# Swapping side chains in a nanobody against a MerR family regulator

The target is a MerR family transcriptional regulator from Actinomycetes, possibly just one domain of it. The site spans loops near its N-terminus, one helix face and a stretch of strands, mixing hydrophobic and acidic side chains.

Target sequence: MTVLPFDLHHDLITVAQAAELAGVTDDVIRQWKRRGHLEPAGTDDDGRPMFTGIAVLRAEAKTRKGARRYPTPAPTERDHLTNSA

Starting nanobody: QVQLVESGGGLVQAGGSLRLSCAASGITFITYNSGWYRQAPGKERELVAGIEGGSGRRYYADSVKGRFTISRDNAKNTVYLQMNSLKPEDTAVYYCAANLHVLIGSRYWGQGTQVTVSS

Predicted structure:
Amino acid sequence: MTVLPFDLHHDLITVAQAAELAGVTDDVIRQWKRRGHLEPAGTDDDGRPMFTGIAVLRAEAKTRKGARRYPTPAPTERDHLTNSA
Amino acid sequence: QVQLVESGGGLVQAGGSLRLSCAASGITFITYNSGWYRQAPGKERELVAGIEGGSGRRYYADSVKGRFTISRDNAKNTVYLQMNSLKPEDTAVYYCAANLHVLIGSRYWGQGTQVTVSS
Repeated sequence: MTVLPFDLHHDLITVAQAAELAGVTDDVIRQWKRRGHLEPAGTDDDGRPMFTGIAVLRAEAKTRKGARRYPTPAPTERDHLTNSA
Repeated sequence: QVQLVESGGGLVQAGGSLRLSCAASGITFITYNSGWYRQAPGKERELVAGIEGGSGRRYYADSVKGRFTISRDNAKNTVYLQMNSLKPEDTAVYYCAANLHVLIGSRYWGQGTQVTVSS
């Protein structure tokens, strides 16, 4: 497994940073929290939740959105095999 | 060259207080995110508290919220951790850290300062 360049276990990130990390919207991050898939590990001065990167990536893996493989290759698809001649 | 120098660690009885300082050179805490991490024997290093460089937003791990306060003196380029209501579980080496981007890039670390909380 490739380790990411930032500290997944030690850093706390905001909802917006979590969304960027997981490739989803802020609302999806809030949904994951509401449904119990994502637990905060800290809080900012305004009471907003803060998360670890590893918790965010685990929630993304459970709901898997950005790693979906297509059954048939599409020309505009992001899969690493889609642009092979 | 970037340097982060921690000070203020020591031995303190449970229920007591301690204030850590981290003076930086080679970077500015106005620009860099900064924070305090700790590592107890046999455990992974964990975030205690942080301050975002730009916004100045402060945040805390759940284990210390309400007991610890992070602050920054921009004129002295120094970050502080005020630790109140200390518990034996707070015993650890405390490290100052700084980074430009939380998701990407290198982090600078101090050498650490020992905090020991006795029963």

None of these binders has been made or tested; all structures and binding effects are predictions. Numbering is sequential along each chain, without an antibody scheme.

Initially, the nanobody's CDR3 sets V102 and L103 against a patch formed by target F6, I13, Q17 and E20, while its R107 pairs with target D11. CDR2 residues R57, R58 and Y59 gather around target D44 and D45, and the framework hydrogen-bonds to target H10, D11, A41 and T43. Each round swaps nanobody residues in the best design so far and is judged against that design.

## Round 1: Y59F

Y59F leaves predicted binding about unchanged. Phenylalanine rests against target L12, D44 and M50 just as tyrosine does, so the hydroxyl appears dispensable. Only gains are carried forward, so the starting design stays.

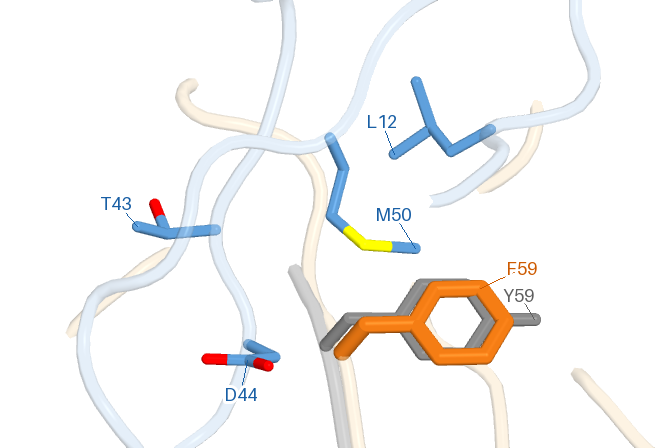
Y59F beside target L12, T43, D44 and M50, with the old side chain gray, the new one orange and target residues blue. In every panel, a dashed line is a polar contact in that particular model; the text goes by what most predictions agree on, which may be fewer bonds.

## Round 2: G105K and R107K

Together, G105K and R107K give a predicted loss. Beforehand, G105 grazes target P5 and R107 forms a salt bridge with target D11. The variant cannot be placed reliably, so contacts cannot tell us whether losing glycine's flexibility or arginine's forked head is responsible.

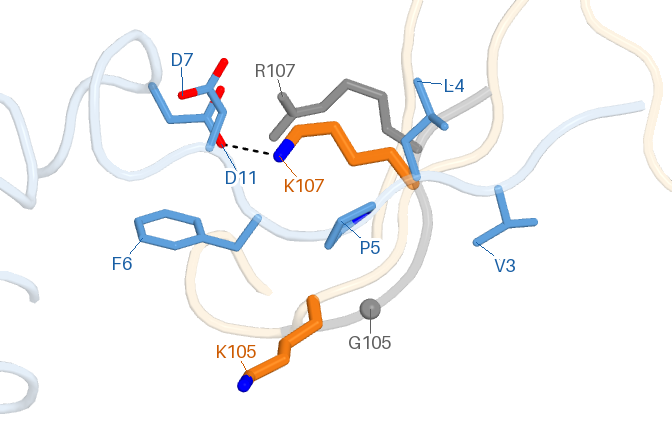
G105K and R107K with target V3 through D7 and D11.

## Round 3: I104V

With I104V, predicted affinity holds level. Isoleucine has no stable contact here, and the smaller valine only brushes target P5, so little is lost or gained.

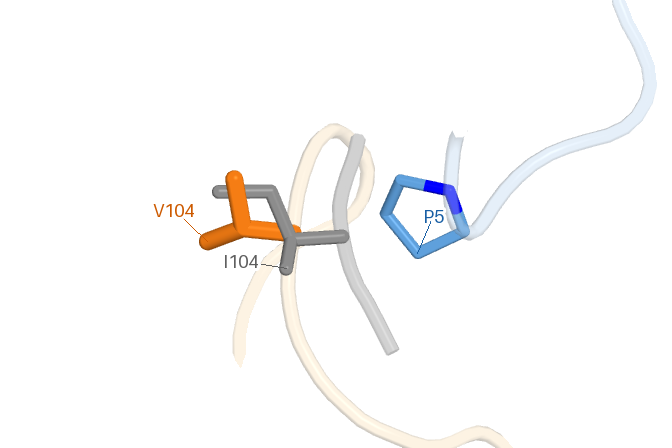
I104V with target P5.

## Round 4: R58L and R107N

Predicted affinity falls with R58L and R107N. The arginines form salt bridges with target D45 and D11, respectively, which neither neutral replacement can supply. That is a plausible cause, but the variant has no dependable pose and the two effects cannot be separated.

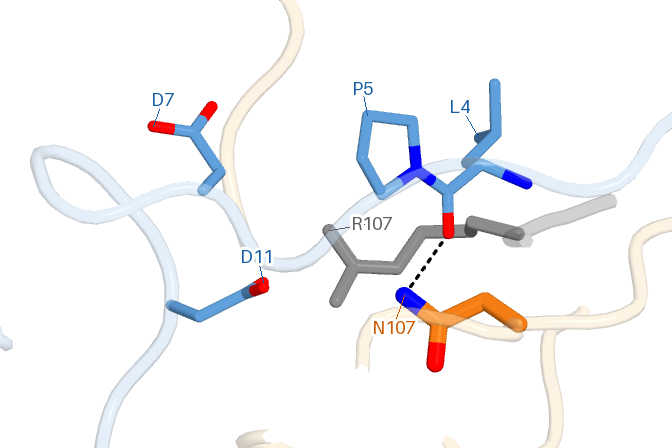
R107N with target L4, P5, D7 and D11.

## Round 5: E52M

The predicted effect of E52M is neutral. Glutamate skims target T14 and Q17, whereas methionine settles against T14. Elsewhere, binder R57 gains contact with target R48 and binder V102 loses target I13, changes that may offset each other.

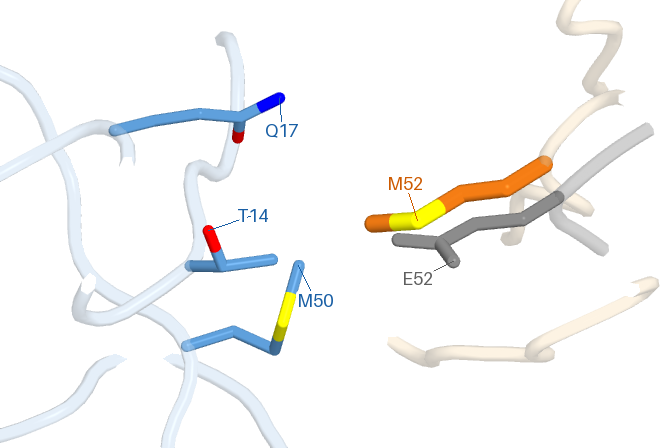
E52M with target T14, Q17 and M50.

## Round 6: Y59N

Y59N is expected to reduce affinity. A small polar amide replaces the ring lying against target L12, D44 and M50, and the binding geometry becomes uncertain. Lost hydrophobic contact may be the cause, at least with the rest of CDR2 as it stands.

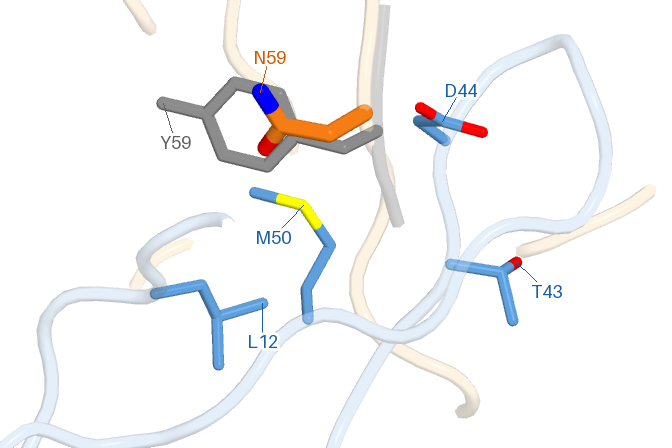
Y59N with target L12, T43, D44 and M50.

## Round 7: R57N

After R57N, predicted binding is much the same. Asparagine stays against target D44 but gives up the salt bridge. It also removes a positive charge near target R48, so relief from repulsion may balance the lost attraction.

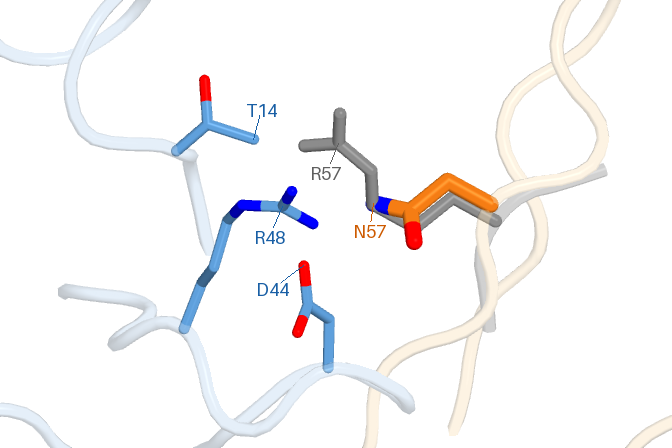
R57N with target T14, D44 and R48.

## Round 8: R58G and Y59N

Combining R58G with Y59N makes little predicted difference. G58 loses arginine's salt bridge to target D45 but still hydrogen-bonds to it through the backbone. N59 meets target D44 and M50 without reaching L12, and binder R57 loses its bridge to D44.

The swap that gives a predicted loss in round 6 is thus tolerated beside glycine. Perhaps a more flexible backbone accommodates it, though the contacts do not settle this.

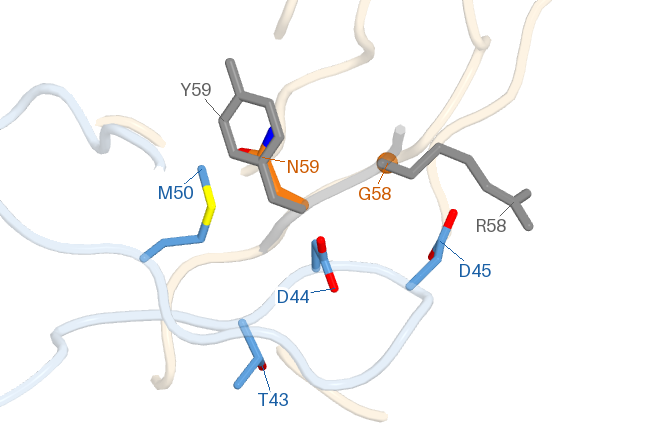
R58G and Y59N with target T43, D44, D45 and M50, the old binder overlaid on the new pose.

## Round 9: E52K

E52K has a negative predicted effect. Glutamate makes only glancing contact with target T14 and Q17, and the lysine variant yields no trustworthy pose, so contacts offer no explanation. Since methionine is tolerated, the added positive charge is a likelier cause than the missing acid.

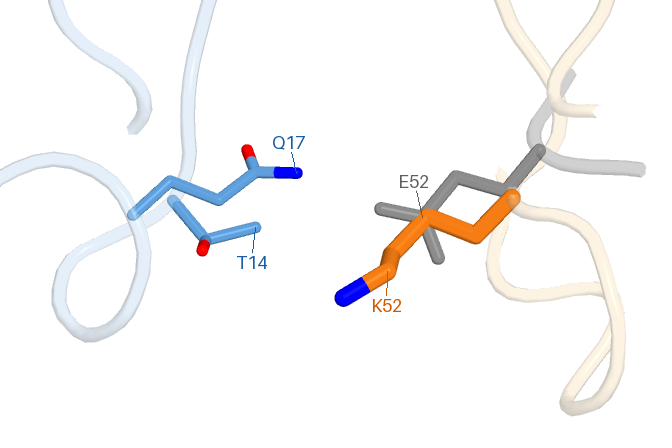
E52K with target T14 and Q17.

## Round 10: V102I

Predicted binding is improved by V102I. Isoleucine keeps valine's contacts with target I13 and Q17 and also reaches D11, suggesting that its extra carbon fills spare room. Binder L47 gains a backbone hydrogen bond with target H10, but this also appears in the neutral rounds 1 and 3, making it a weaker explanation. V102I joins the best design so far.

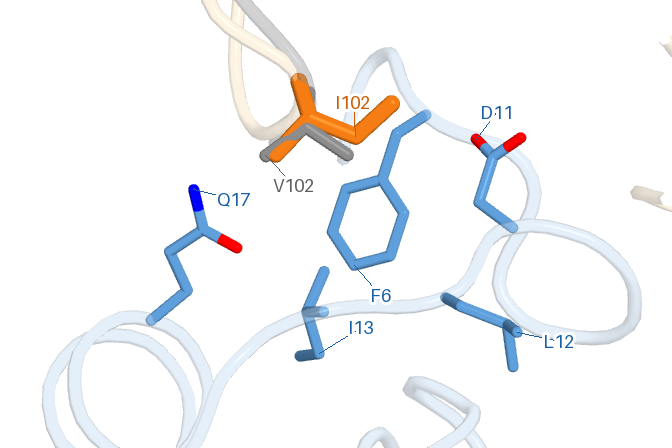
V102I with target F6, D11, L12, I13 and Q17.

## Round 11: G105I and R107I

G105I and R107I bring a large predicted loss. A bulky branched residue replaces the glycine near target P5, and the charge that pairs with target D11 disappears. Either could matter, and there is no reliable pose to inspect.

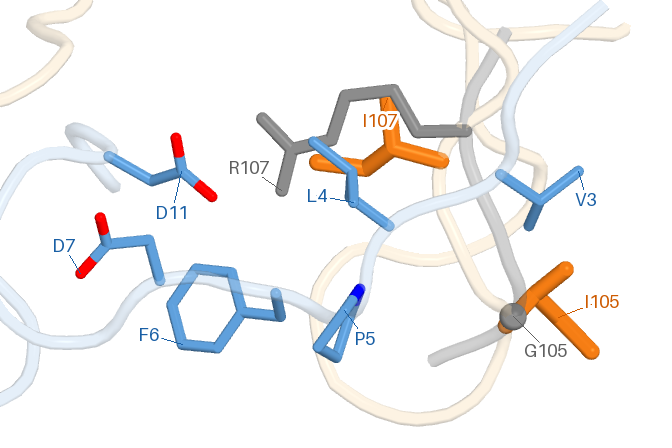
G105I and R107I with target V3 through D7 and D11.

## Round 12: R57H and Y59F

With R57H and Y59F, predicted binding is reduced. F59 preserves the ring's contacts, but H57 gives up arginine's contact with target T14 and salt bridge with D44, merely grazing D46 and R48. New CDR3 contacts with target M1, V3 and L4 apparently do not compensate. The earlier neutral Y59F points toward histidine as the cause, although R57H is not tried alone.

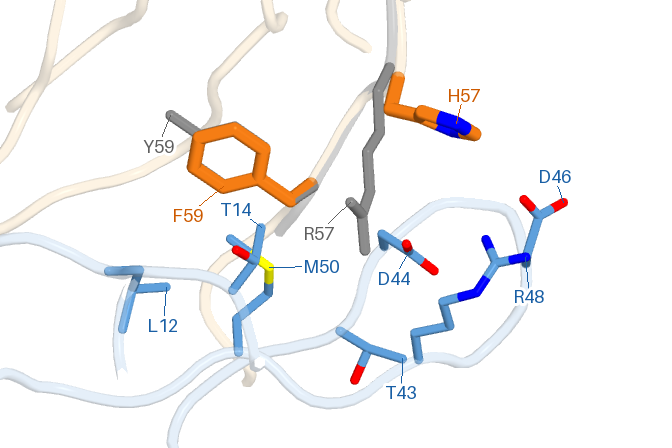
R57H and Y59F with target L12, T14, D44, D46, R48 and M50.

## Round 13: R107F

Predicted affinity falls sharply with R107F. Phenylalanine cannot replace the salt bridge to target D11, and the variant finds no convincing placement. This single swap isolates position 107 and suggests that it needs a positive, hydrogen-bonding side chain, though the ring's shape may also fit poorly.

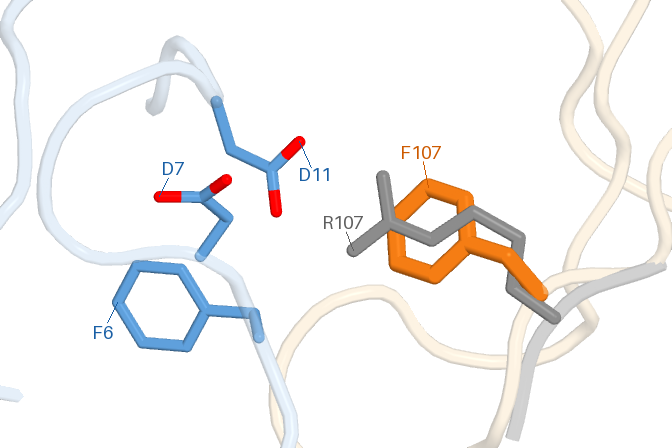
R107F with target F6, D7 and D11, the variant overlaid on the earlier design's pose.

## Round 14: N99F and I104R

N99F and I104R produce a large predicted gain. I104, which by now leans on target P5, becomes an arginine that forms a salt bridge with target E20 on the helix. Binder E46 also gains contact with target H10.

Position 99 has no lasting target contact before or after, but phenylalanine might help shape the loop. The new charge pair is therefore an appealing explanation that cannot take sole credit. Both swaps are carried forward alongside V102I.

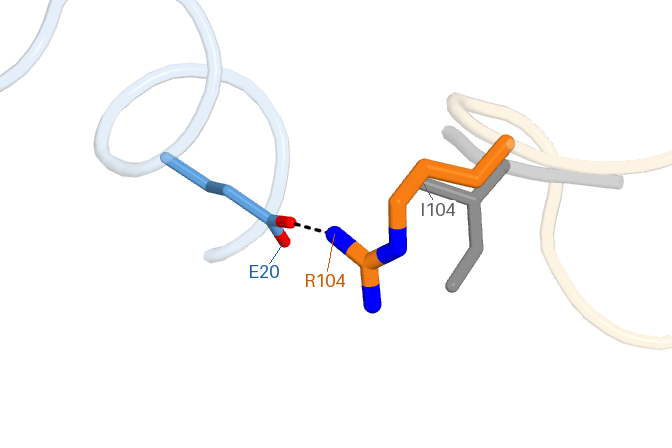
I104R with target E20, the old binder overlaid on the new pose.

## Round 15: R58N and I102W

The predicted effect of R58N with I102W is negative. N58 trades the salt bridge to target D45 for a hydrogen bond. W102 keeps target F6, I13 and Q17 but exchanges D11 for E20, while binder L103 loses target E20 and L21, and binder R107 rearranges its contacts. Tryptophan may crowd its neighbour, although the lost charge could also contribute.

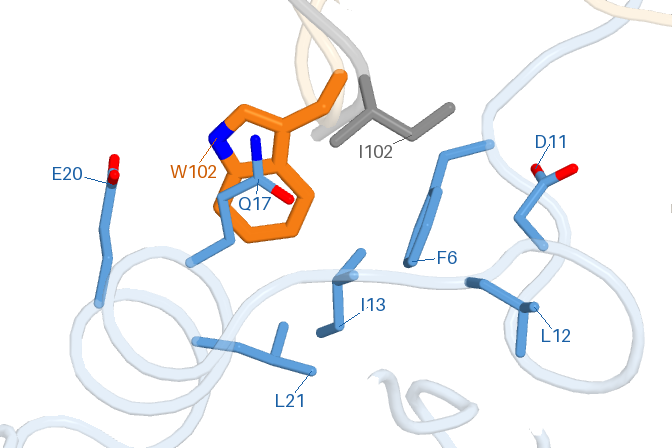
I102W with target F6, D11, I13, Q17, E20 and L21.

## Round 16: R57W and R107K

R57W plus R107K is expected to reduce affinity. Lysine retains arginine's salt bridge to target D11 and hydrogen bond to the P5 backbone. W57 spreads across target T14, D44 and M50, with a hydrogen bond replacing the D44 salt bridge. Farther off, binder E46 loses target H10 and binder L103 loses target L21. These distant losses may matter, but neither swap can be singled out.

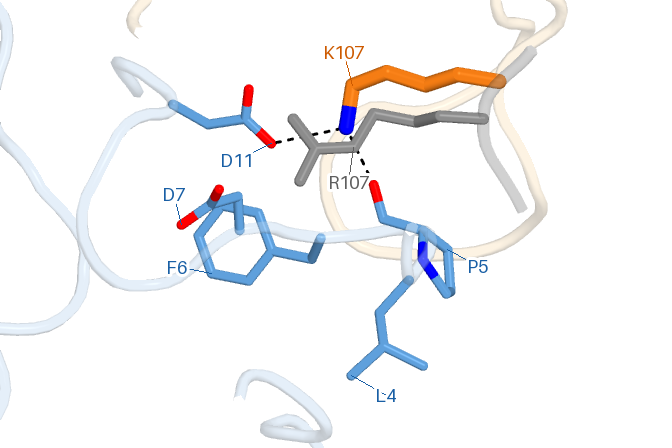
R107K with target L4, P5, F6, D7 and D11.

## Round 17: L103G

A steep predicted loss follows L103G. Leucine nestles among target F6, I13, Q17, E20 and L21, whereas glycine only skims L4, P5 and F6. The pose shifts, binder I102 loses target Q17, and binder R107 loses its bond to target P5. Despite some new framework contacts, the nanobody appears to have lost a hydrophobic anchor that also positions the loop.

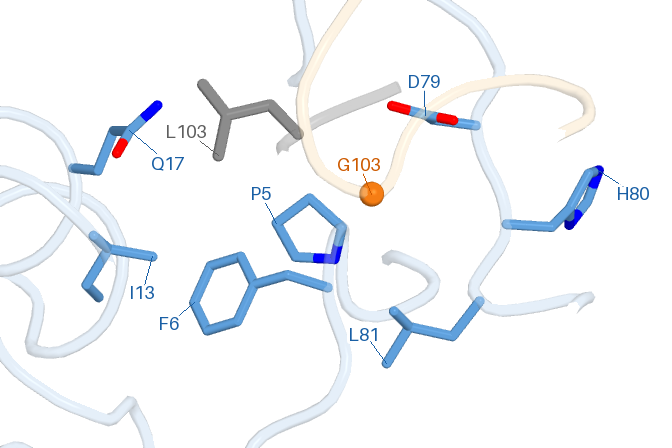
L103G with target residues including P5, F6, I13 and Q17.

## Round 18: R104M and Y108K

Predicted binding is reduced by R104M and Y108K. Methionine gives up the salt bridge to target E20 and only brushes P5, while position 108 makes no persistent contact as either residue. This fits a useful charge pair at 104, though an indirect effect of K108 remains possible.

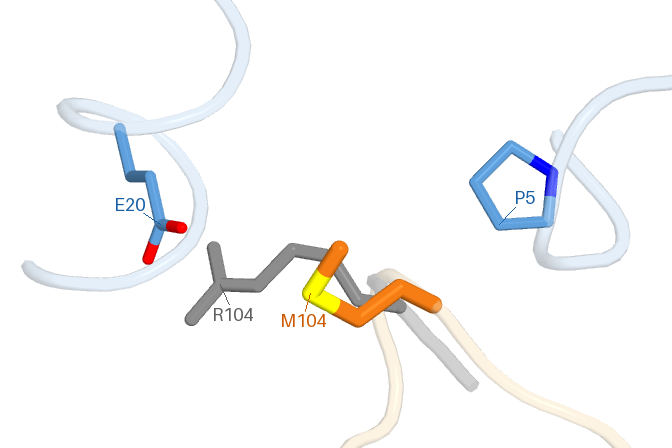
R104M with target P5 and E20.

## What this target wants from a binder

The best design overall comes from round 14. It carries N99F, V102I and I104R, with a confidently modelled interface and a large predicted gain over the start.

Final nanobody: QVQLVESGGGLVQAGGSLRLSCAASGITFITYNSGWYRQAPGKERELVAGIEGGSGRRYYADSVKGRFTISRDNAKNTVYLQMNSLKPEDTAVYYCAAFLHILRGSRYWGQGTQVTVSS

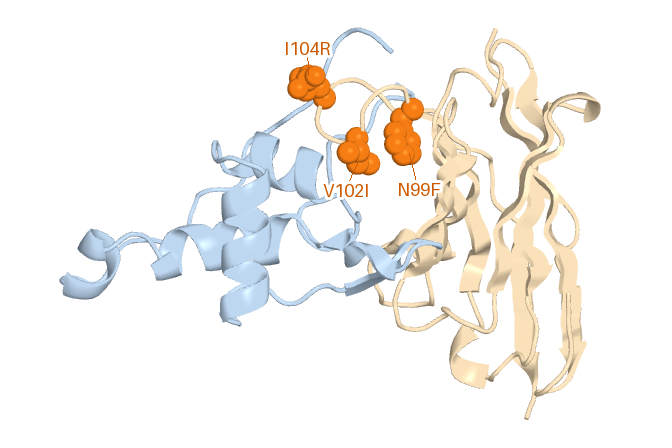
The final complex, with the target pale blue, the binder pale orange and the side chains changed by N99F, V102I and I104R as orange spheres.

The predictions favor a CDR3 with a hydrophobic centre and positive charges beside it. Binder I102 and L103 cover the patch around target F6 and I13, while binder R107 pairs with target D11 and binder R104 with target E20. Single swaps support positions 102, 103 and 107; the evidence for R104 and F99 comes only from paired swaps.

CDR2 appears more forgiving. Its R57 and R58 pair with target D44 and D45, yet N57 is tolerated. Position 59 accepts either tyrosine or phenylalanine, and asparagine when accompanied by G58. The framework, never varied here, adds backbone hydrogen bonds to target H10, A41 and T43.

The predictions disfavor removing the side chain at binder position 103, placing hydrophobic residues at 107 and, less certainly, enlarging 102 to tryptophan. They also disfavor lysine at 52: even on this acidic site, positive charge seems useful only where it can reach a partner.